# An antibody interface with a helix-turn-helix regulator

The target is a helix-turn-helix transcriptional regulator from Carboxylicivirga, or possibly one domain of it. The site spans a helix bearing both charged and hydrophobic side chains, the loop after it and part of the next helix.

Target sequence: MNFLTQMERYERIILLIKRKATGTPEQLAKRLDISESTLYEHIRVLKERGAQIEYCACRQTYVLHNDFTIVFGESYN

The binder is an antibody Fv, with heavy (HC) and light (LC) chains each numbered sequentially. Residues without a chain label belong to the target.

Starting design: VH: QVQLVQSGAEVKETGESLNISCKVSGNSSTKYWISWVRQMPGNGLEWMGRIYLLDSNKNYRPSFQGHVTISADKSTSTAYLQWRSLKASDTAMYYCAREGELYSRRGFYIYAFDIWGQGTMVTVSS VL: EIVMTQSPLTLPVTPGAPASISCRSSQSLLFSNVYQLLDWYLQKPGQSPQLLIYLASNRFSGVPDRFSGSGSGTDFTLKISRVEAEDVGVYYCMQNLREPDFGQGTRLEIK

Co-folded model of the target and the binder:
């Protein structure tokens, strides 16, 4: 797995969370074509970077409680 | 060619139940959302909620939560919008729309309503 | 909820003249420092809405090049360089950063 593919996956996860459109952890992992353990690792990394992510069981979606933006440092050349 | 085909117009009375449908035809996967959008007479567009066809995960605009139910049958590629008890204020045109993948630079996917159904007019009288 | 405010609400235009429609969001629509998650739709009389512009500035397939979109953050504009009779209808902006919210619509009319 190259670096760009992992960063694009993080972007997709954050967008789906902002949209309240992830589903359960199992459903999200299937949509991303990854294992649940890989998904939990990605969620952990995002939390370590400052995303206030919570899984809401009643709505069956991850939710984001802060104004978080993931930034890739090579957008200039 | 993918098309969204909605069930026909409905004339109902307050308190009745209703189920309207949106069938996806053509060569398409189930890995996308179908949204329902309401347009009350003389008014603009209002997003109601969406469902992911593959796994039936859904979310609603809070004002519609509990009043309508969105469901899907992936074996027939059909999404449904259901009321248990119609109100006169439910009189509106209802559209379904697909969120398609439009941009994939570096594998990033953007979603927009690229395909719309023809609409289902629902008229609810007292 | 992100409030989407369009102006003007009604836009009468002489055939062949340019038109400009404004859309302002209550929050920035910037995602990942590069993507403006703002779409434009047209609903012609008696028809379903149709996608015109996505990511603020990208024309959808089959949309004439007289349509262009611009803007960033909270301020967006749809422009039609030369309005034609077939352009009559209601134009909606929509944020697609979160749960979708539409603007109230701009009715374009030929005068």
């Amino acid at each position: 797995m190259n670096f760009l593919t992992q960063m694009e996956r993080y972007e997709r996860i954050i967008l789906l969370i902002k949209r309240k459109a992830t589903g359960t952890p199992e459903q999200l992992a299937k949509r991303l074509d990854i294992s649940e353990s890989t998904l939990y690792e990605h969620i952990r990394v995002l939390k370590e970077r400052g995303a206030q992510i919570e899984y809401c069981a009643c709505r069956q979606t991850y939710v984001l409680h802060n104004d978080f933006t993931i930034v890739f440092g090579e957008s200039y050349n | 060619q993918v098309q969204l085909v909605q069930s026909g117009a409905e004339v109902k009375e307050t308190g009745e139940s209703l189920n309207i449908s949106c069938k996806v035809s053509g060569n398409s996967s189930t890995k996308y959302w179908i949204s329902w959008v309401r347009q009350m007479p003389g008014n603009g567009l209002e997003w109601m909620g969406r469902i992911y066809l593959l796994d039936s995960n859904k979310n609603y605009r809070p004002s519609f939560q509990g009043h309508v139910t969105i469901s899907a049958d992936k074996s027939t590629s059909t999404a449904y919008l259901q009321w248990r008890s119609l109100k006169a204020s439910d009189t509106a045109m209802y559209y379904c729309a697909r969120e398609g993948e439009l941009y994939s630079r570096r594998g990033f996917y953007i979603y927009a309503f690229d395909i719309w159904g023809q609409g289902t007019m629902v008229t609810v009288s007292s | 909820e992100i409030v989407m405010t369009q102006s003007p609400l009604t836009l009468p235009v002489t055939p062949g003249a340019p038109a400009s429609i404004s859309c302002r969001s209550s929050q920035s629509l910037l995602f990942s420092n590069v993507y403006q998650l703002l779409d434009w739709y047209l609903q012609k009389p008696g028809q379903s809405p149709q996608l015109l512009i996505y990511l603020a500035s990208n024309r959808f397939s089959g949309v004439p090049d007289r349509f262009s979109g611009s803007g960033s953050g909270t301020d967006f504009t749809l422009k039609i360089s030369r309005v034609e009779a077939e352009d009559v209808g209601v134009y909606y902006c929509m944020q697609n950063l979160r749960e979708p919210d539409f603007g109230q619509g701009t009715r374009l009319e030929i005068k």

All structures and binding outcomes here are computed predictions, with no assay behind them. Each mutant is built on the best design so far and compared with it.

## The edges of the site

HC Asp55Tyr/LC Asn33Asp gives a large predicted loss. In the starting design, HC Asp55 in CDR-H2 rests against Gln27 and forms a salt bridge with Arg31, while LC Asn33 in CDR-L1 contacts Val71. Tyrosine cannot supply that charge, and aspartate may suit a hydrophobic neighbor poorly. The mutant cannot be placed reliably on the target, so both explanations are tentative.

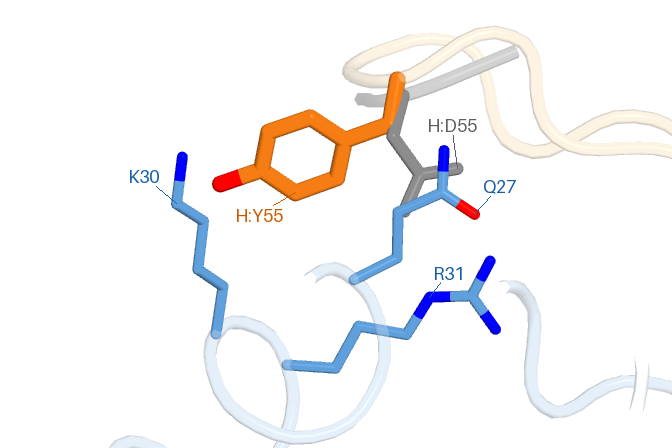
HC Asp55Tyr is laid onto the earlier pose near Gln27, Lys30 and Arg31, with the old side chain gray, the new one orange and target residues blue. In every panel, a dashed line is a polar contact in that particular model; the description keeps to bonds found in a majority of the models.

## The heavy chain along the first helix

With HC Trp33Tyr/HC Phe108Leu, predicted affinity is essentially unchanged. In CDR-H1, tyrosine keeps tryptophan's contact with Ala21 and adds hydrogen bonds to its backbone and to Arg31. In CDR-H3, leucine stays on Glu11 but trades Leu15 for Arg12. HC Asn59 loses a hydrogen bond to the Lys20 backbone, so gains and losses may cancel. Neither mutation is kept.

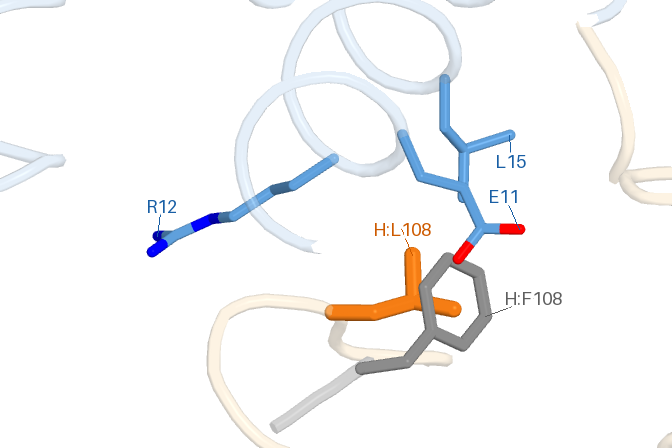
HC Phe108Leu is shown with Glu11, Arg12 and Leu15.

HC Phe108Leu/HC Tyr109Ile is expected to be a stronger binder, and becomes the best design so far. HC Leu108 again gives up Leu15 and keeps Glu11. HC Ile109 brushes Arg12 and Leu15, where tyrosine only grazed Leu15, and HC Arg106 picks up Phe72. Smaller aliphatic side chains may let CDR-H3 settle more comfortably against the helix, though the contacts offer little explanation.

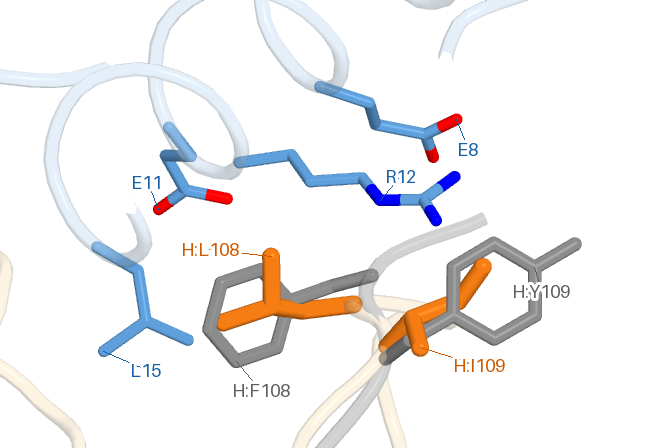
HC Phe108Leu/HC Tyr109Ile is shown with Glu8, Glu11, Arg12 and Leu15.

The modelled interface improves with HC Trp33Phe/LC Arg98Gln, and both mutations are carried forward. Phenylalanine covers Leu16 and Ala21, as tryptophan does in the parent. In CDR-L3, arginine places a positive charge near Lys18, whereas neutral glutamine lightly touches Lys18 and Arg19. LC Asn96 regains a backbone hydrogen bond to Arg19, although three heavy-chain hydrogen bonds disappear. Relief of repulsion is a plausible cause, but neither mutation is tested alone.

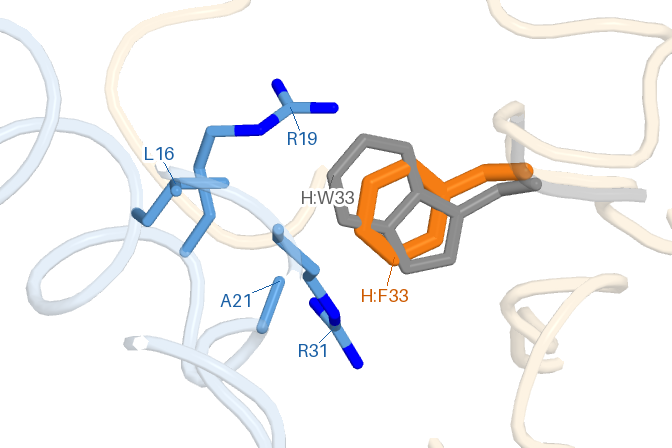
HC Trp33Phe is shown with Leu16, Arg19, Ala21 and Arg31.

## The rim of the binding surface

HC Leu54Ser/HC Arg105Ser leaves predicted affinity about level and is not adopted. These positions, in CDR-H2 and CDR-H3, make no lasting target contact before or after, which probably explains why small polar replacements are tolerated.

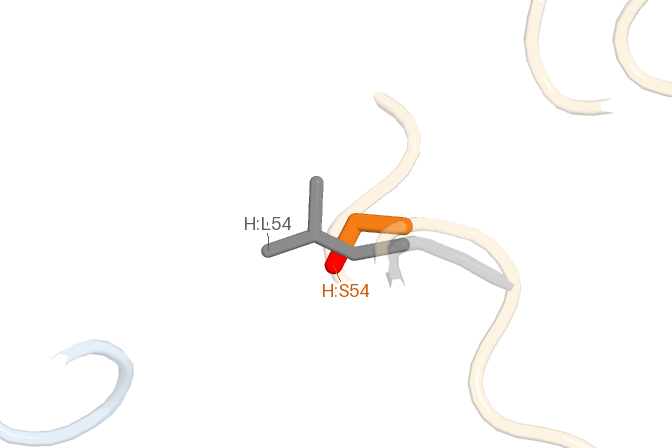
HC Leu54Ser is shown with no target residue close enough to draw.

HC Ile109Thr/LC Asn58Lys is expected neither to help nor to hurt, and is set aside. Threonine settles against Arg12, where isoleucine only skims Arg12 and Leu15. LC position 58, in CDR-L2, stays clear of the target with either side chain. HC position 109 seems to accept a polar or nonpolar branched residue.

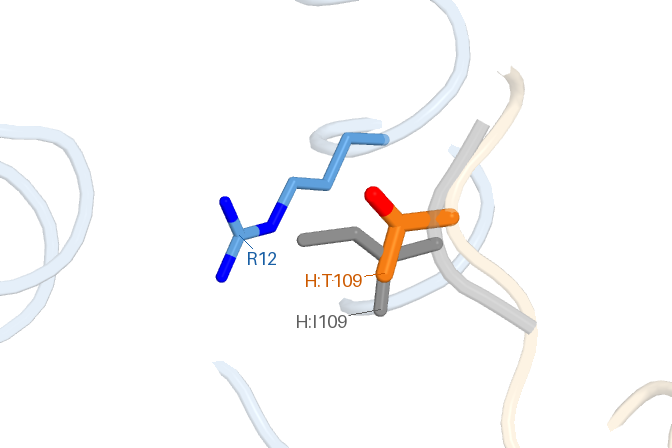
HC Ile109Thr is shown beside Arg12.

## The helix face and its flanks

For LC Phe31Leu/LC Glu99Leu, predicted affinity is far lower. The ring of LC Phe31, in CDR-L1, lies across Ile14, Leu15 and the side chains of Glu11 and Lys18, whereas leucine holds only Leu15. In CDR-L3, replacing LC Glu99 removes a salt bridge with Lys20 and leaves a faint touch on Arg19. A few new heavy-chain contacts apparently cannot compensate.

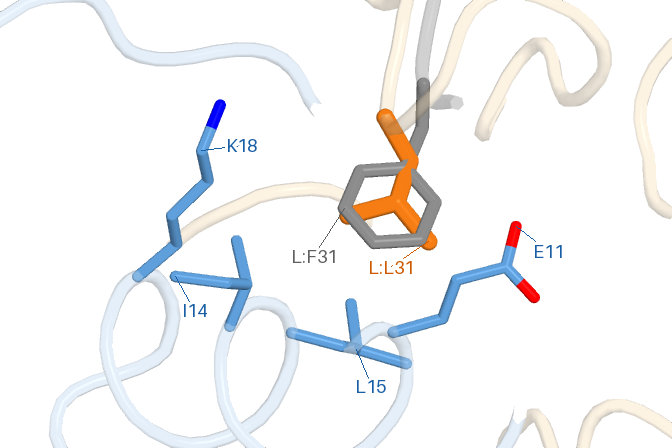
LC Phe31Leu is shown with Glu11, Ile14, Leu15 and Lys18.

HC Asp55His/LC Asn33Leu is expected to be a weaker binder. Leucine sits more firmly on Thr69 and Val71 than asparagine does. Histidine keeps Gln27 but loses the Arg31 salt bridge, and HC Asn57 loses its hydrogen bond to the Gln60 backbone. The polar losses in CDR-H2 may outweigh the extra packing.

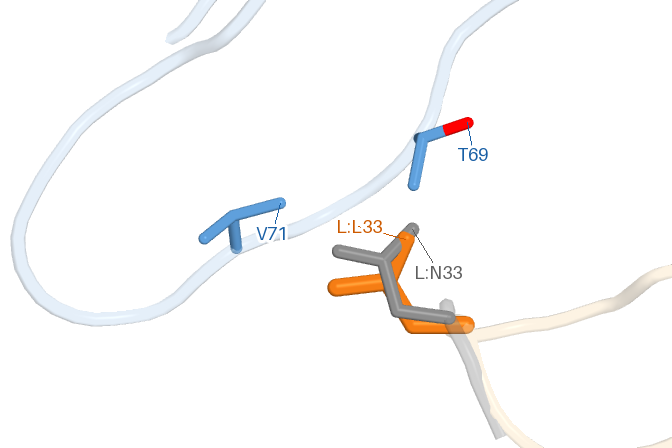
LC Asn33Leu is shown with Thr69 and Val71.

The modelled interface deteriorates with HC Phe33Gln/LC Leu37Trp. Glutamine only grazes Ala21 and Arg31, giving up the ring's cover of Leu16 and Ala21. In CDR-L1, tryptophan turns a slight contact with Leu15 into a firm one. The hydrophobic patch may need an aromatic partner, although the added tryptophan could also be a burden.

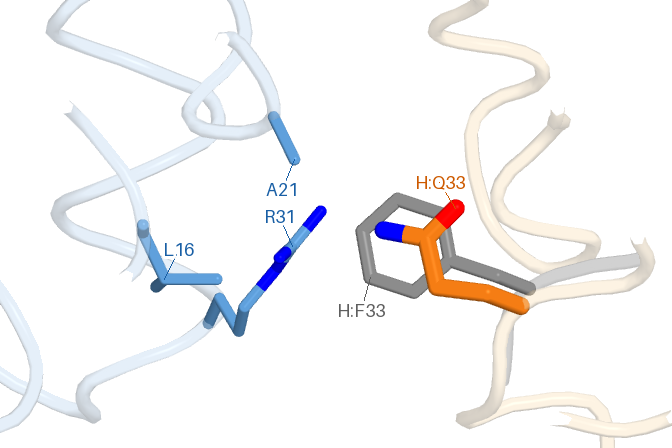
HC Phe33Gln is shown with Leu16, Ala21 and Arg31.

LC Phe31Ile/LC Gln98Gly brings a predicted loss. Isoleucine merely brushes Leu15, Lys18 and Thr69, so hydrophobicity alone does not seem to replace the broad, flat ring. Glycine stays near Lys18 and Arg19, as glutamine does, but may loosen CDR-L3, where LC Asn96 loses its backbone hydrogen bond to Arg19.

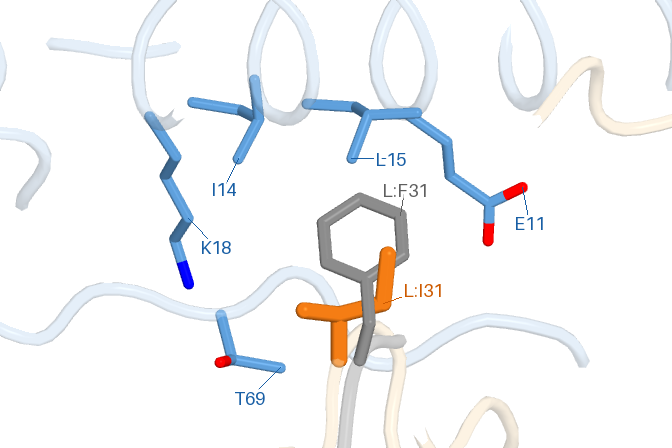
LC Phe31Ile is shown with Glu11, Ile14, Leu15, Lys18 and Thr69.

HC Arg106Lys/LC Phe31Gln is expected to hurt. In the best design so far, HC Arg106 forms a salt bridge with Glu11. Lysine retains the charge but only grazes Glu8, perhaps because it lacks arginine's reach. Glutamine exchanges the ring's packing for a hydrogen bond to Lys18, and LC Ser32 no longer presses against Glu11. Both chains thus loosen their hold on the same glutamate.

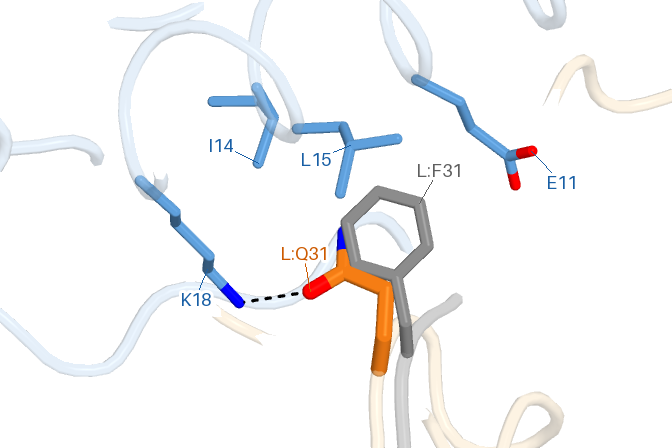
LC Phe31Gln is shown with Glu11, Ile14, Leu15 and Lys18.

## Around Arg19 and the following loop

HC Asn57Ile/LC Asn96Trp is expected to be a much weaker binder. HC Asn57, in CDR-H2, lies against Gly23 and hydrogen bonds to the Gln60 backbone. Isoleucine contacts Gly23 and Gln27 but cannot make that bond. In CDR-L3, tryptophan keeps the backbone bond to Arg19 but replaces asparagine's side-chain bond with packing. HC Phe33 and HC Tyr111 both leave Leu16, suggesting that the added bulk disturbs the fit.

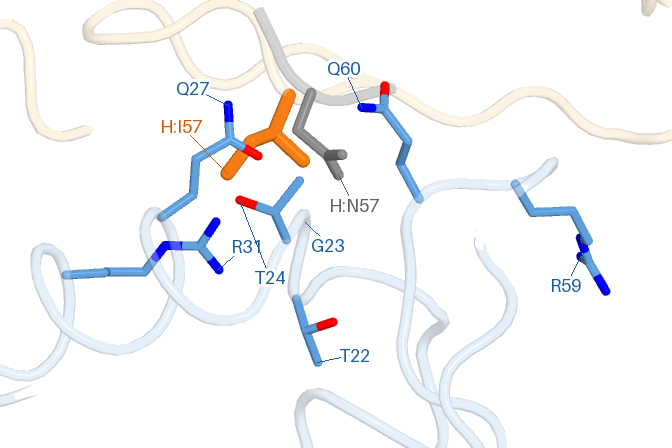
HC Asn57Ile is shown with nearby residues including Gly23, Gln27 and Gln60.

Predicted affinity is much lower for HC Asn57Asp/HC Glu99Ile. Aspartate lacks the amide that can donate a hydrogen bond to the Gln60 backbone. Isoleucine removes the CDR-H3 carboxylate that pairs with Arg19, which may leave that arginine poorly compensated beside the positive HC Arg50. No dependable pose emerges, so this reasoning rests on the parent structure.

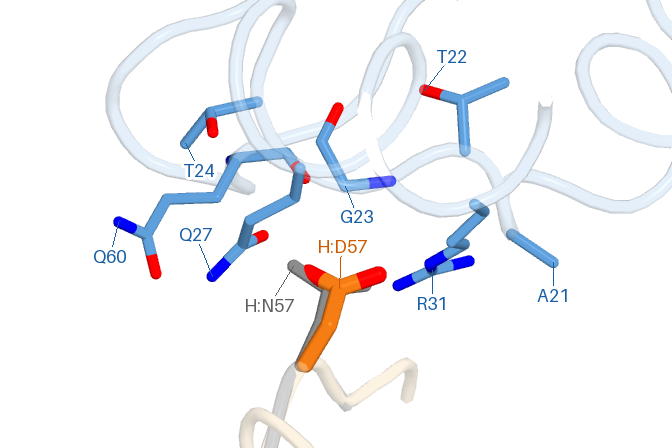
HC Asn57Asp is laid onto the earlier pose near residues including Gly23, Thr24 and Gln60.

## CDR-H2 and the light-chain edge

HC Asp55Tyr/LC Asn33Val is expected to hurt binding. Tyrosine keeps Gln27 but, like histidine, loses the Arg31 salt bridge, and the bond from HC Asn57 to Gln60 again disappears. Valine skims Thr69, Ile70 and Val71, adding little over asparagine. HC Tyr111 gains a hydrogen bond to Arg31, apparently an inadequate substitute for a charged partner.

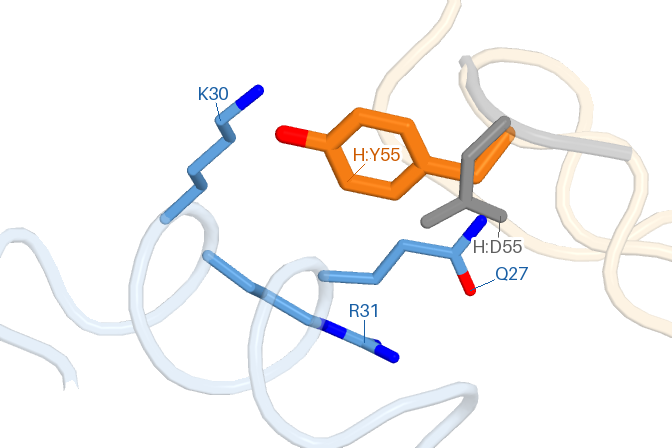
HC Asp55Tyr is shown with Gln27, Lys30 and Arg31.

The modelled interface deteriorates with HC Lys58Pro/LC Gln98Asn. Asparagine preserves glutamine's light contacts with Lys18 and Arg19. Proline loses only a faint contact with Arg59, but neighboring HC Asn57 lets go of both Gly23 and Gln60, while HC Lys31 gains a salt bridge with the target's Asp33. Proline's constrained backbone may reshape CDR-H2.

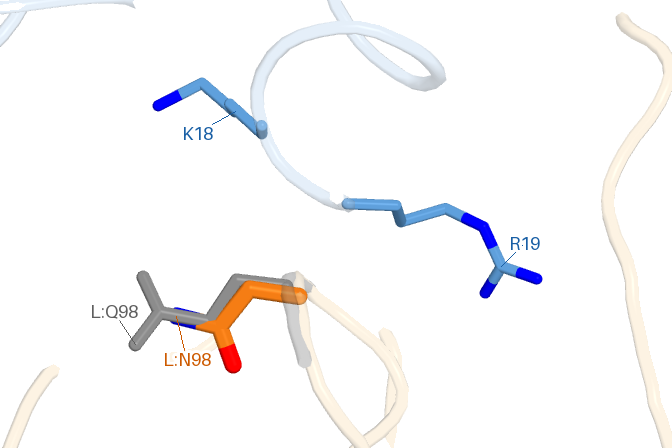
LC Gln98Asn is shown with Lys18 and Arg19.

## What the target wants

The best design overall carries HC Trp33Phe/HC Phe108Leu/HC Tyr109Ile/LC Arg98Gln. Its predicted affinity is far higher than that of the starting design, with moderate confidence in the modelled interface.

Final design: VH: QVQLVQSGAEVKETGESLNISCKVSGNSSTKYFISWVRQMPGNGLEWMGRIYLLDSNKNYRPSFQGHVTISADKSTSTAYLQWRSLKASDTAMYYCAREGELYSRRGLIIYAFDIWGQGTMVTVSS VL: EIVMTQSPLTLPVTPGAPASISCRSSQSLLFSNVYQLLDWYLQKPGQSPQLLIYLASNRFSGVPDRFSGSGSGTDFTLKISRVEAEDVGVYYCMQNLQEPDFGQGTRLEIK

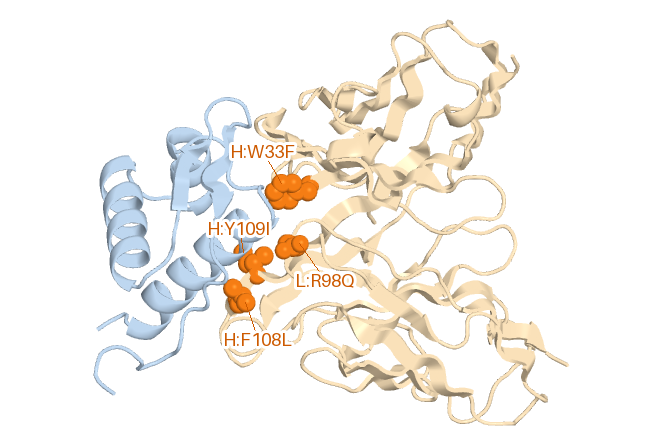
The final complex is shown with the target pale blue, the binder pale orange and side chains that differ from the start as orange spheres.

Because every mutant changes two positions, preferences at single positions remain inferences. The predictions favor aromatic rings at LC position 31, across Glu11, Ile14, Leu15 and Lys18, and at HC position 33, over Leu16 and Ala21. Nearby, they favor the aliphatic pair HC Leu108 and HC Ile109, with threonine tolerated at the latter.

They also favor matched charges: HC Asp55 with Arg31, HC Glu99 with Arg19, LC Glu99 with Lys20 and HC Arg106 with Glu11. Small amides suit HC position 57, facing the Gln60 backbone, and LC position 96, facing Arg19. Beside Lys18, neutral glutamine is preferred at LC position 98.

The changes to avoid, on these predictions, are removing either ring, trading salt bridges or hydrogen bonds for hydrophobic bulk, placing positive charge beside Lys18 and putting proline next to HC Asn57. Positions that stay off the target, such as HC 54, HC 105 and LC 58, appear tolerant but show no predicted gain.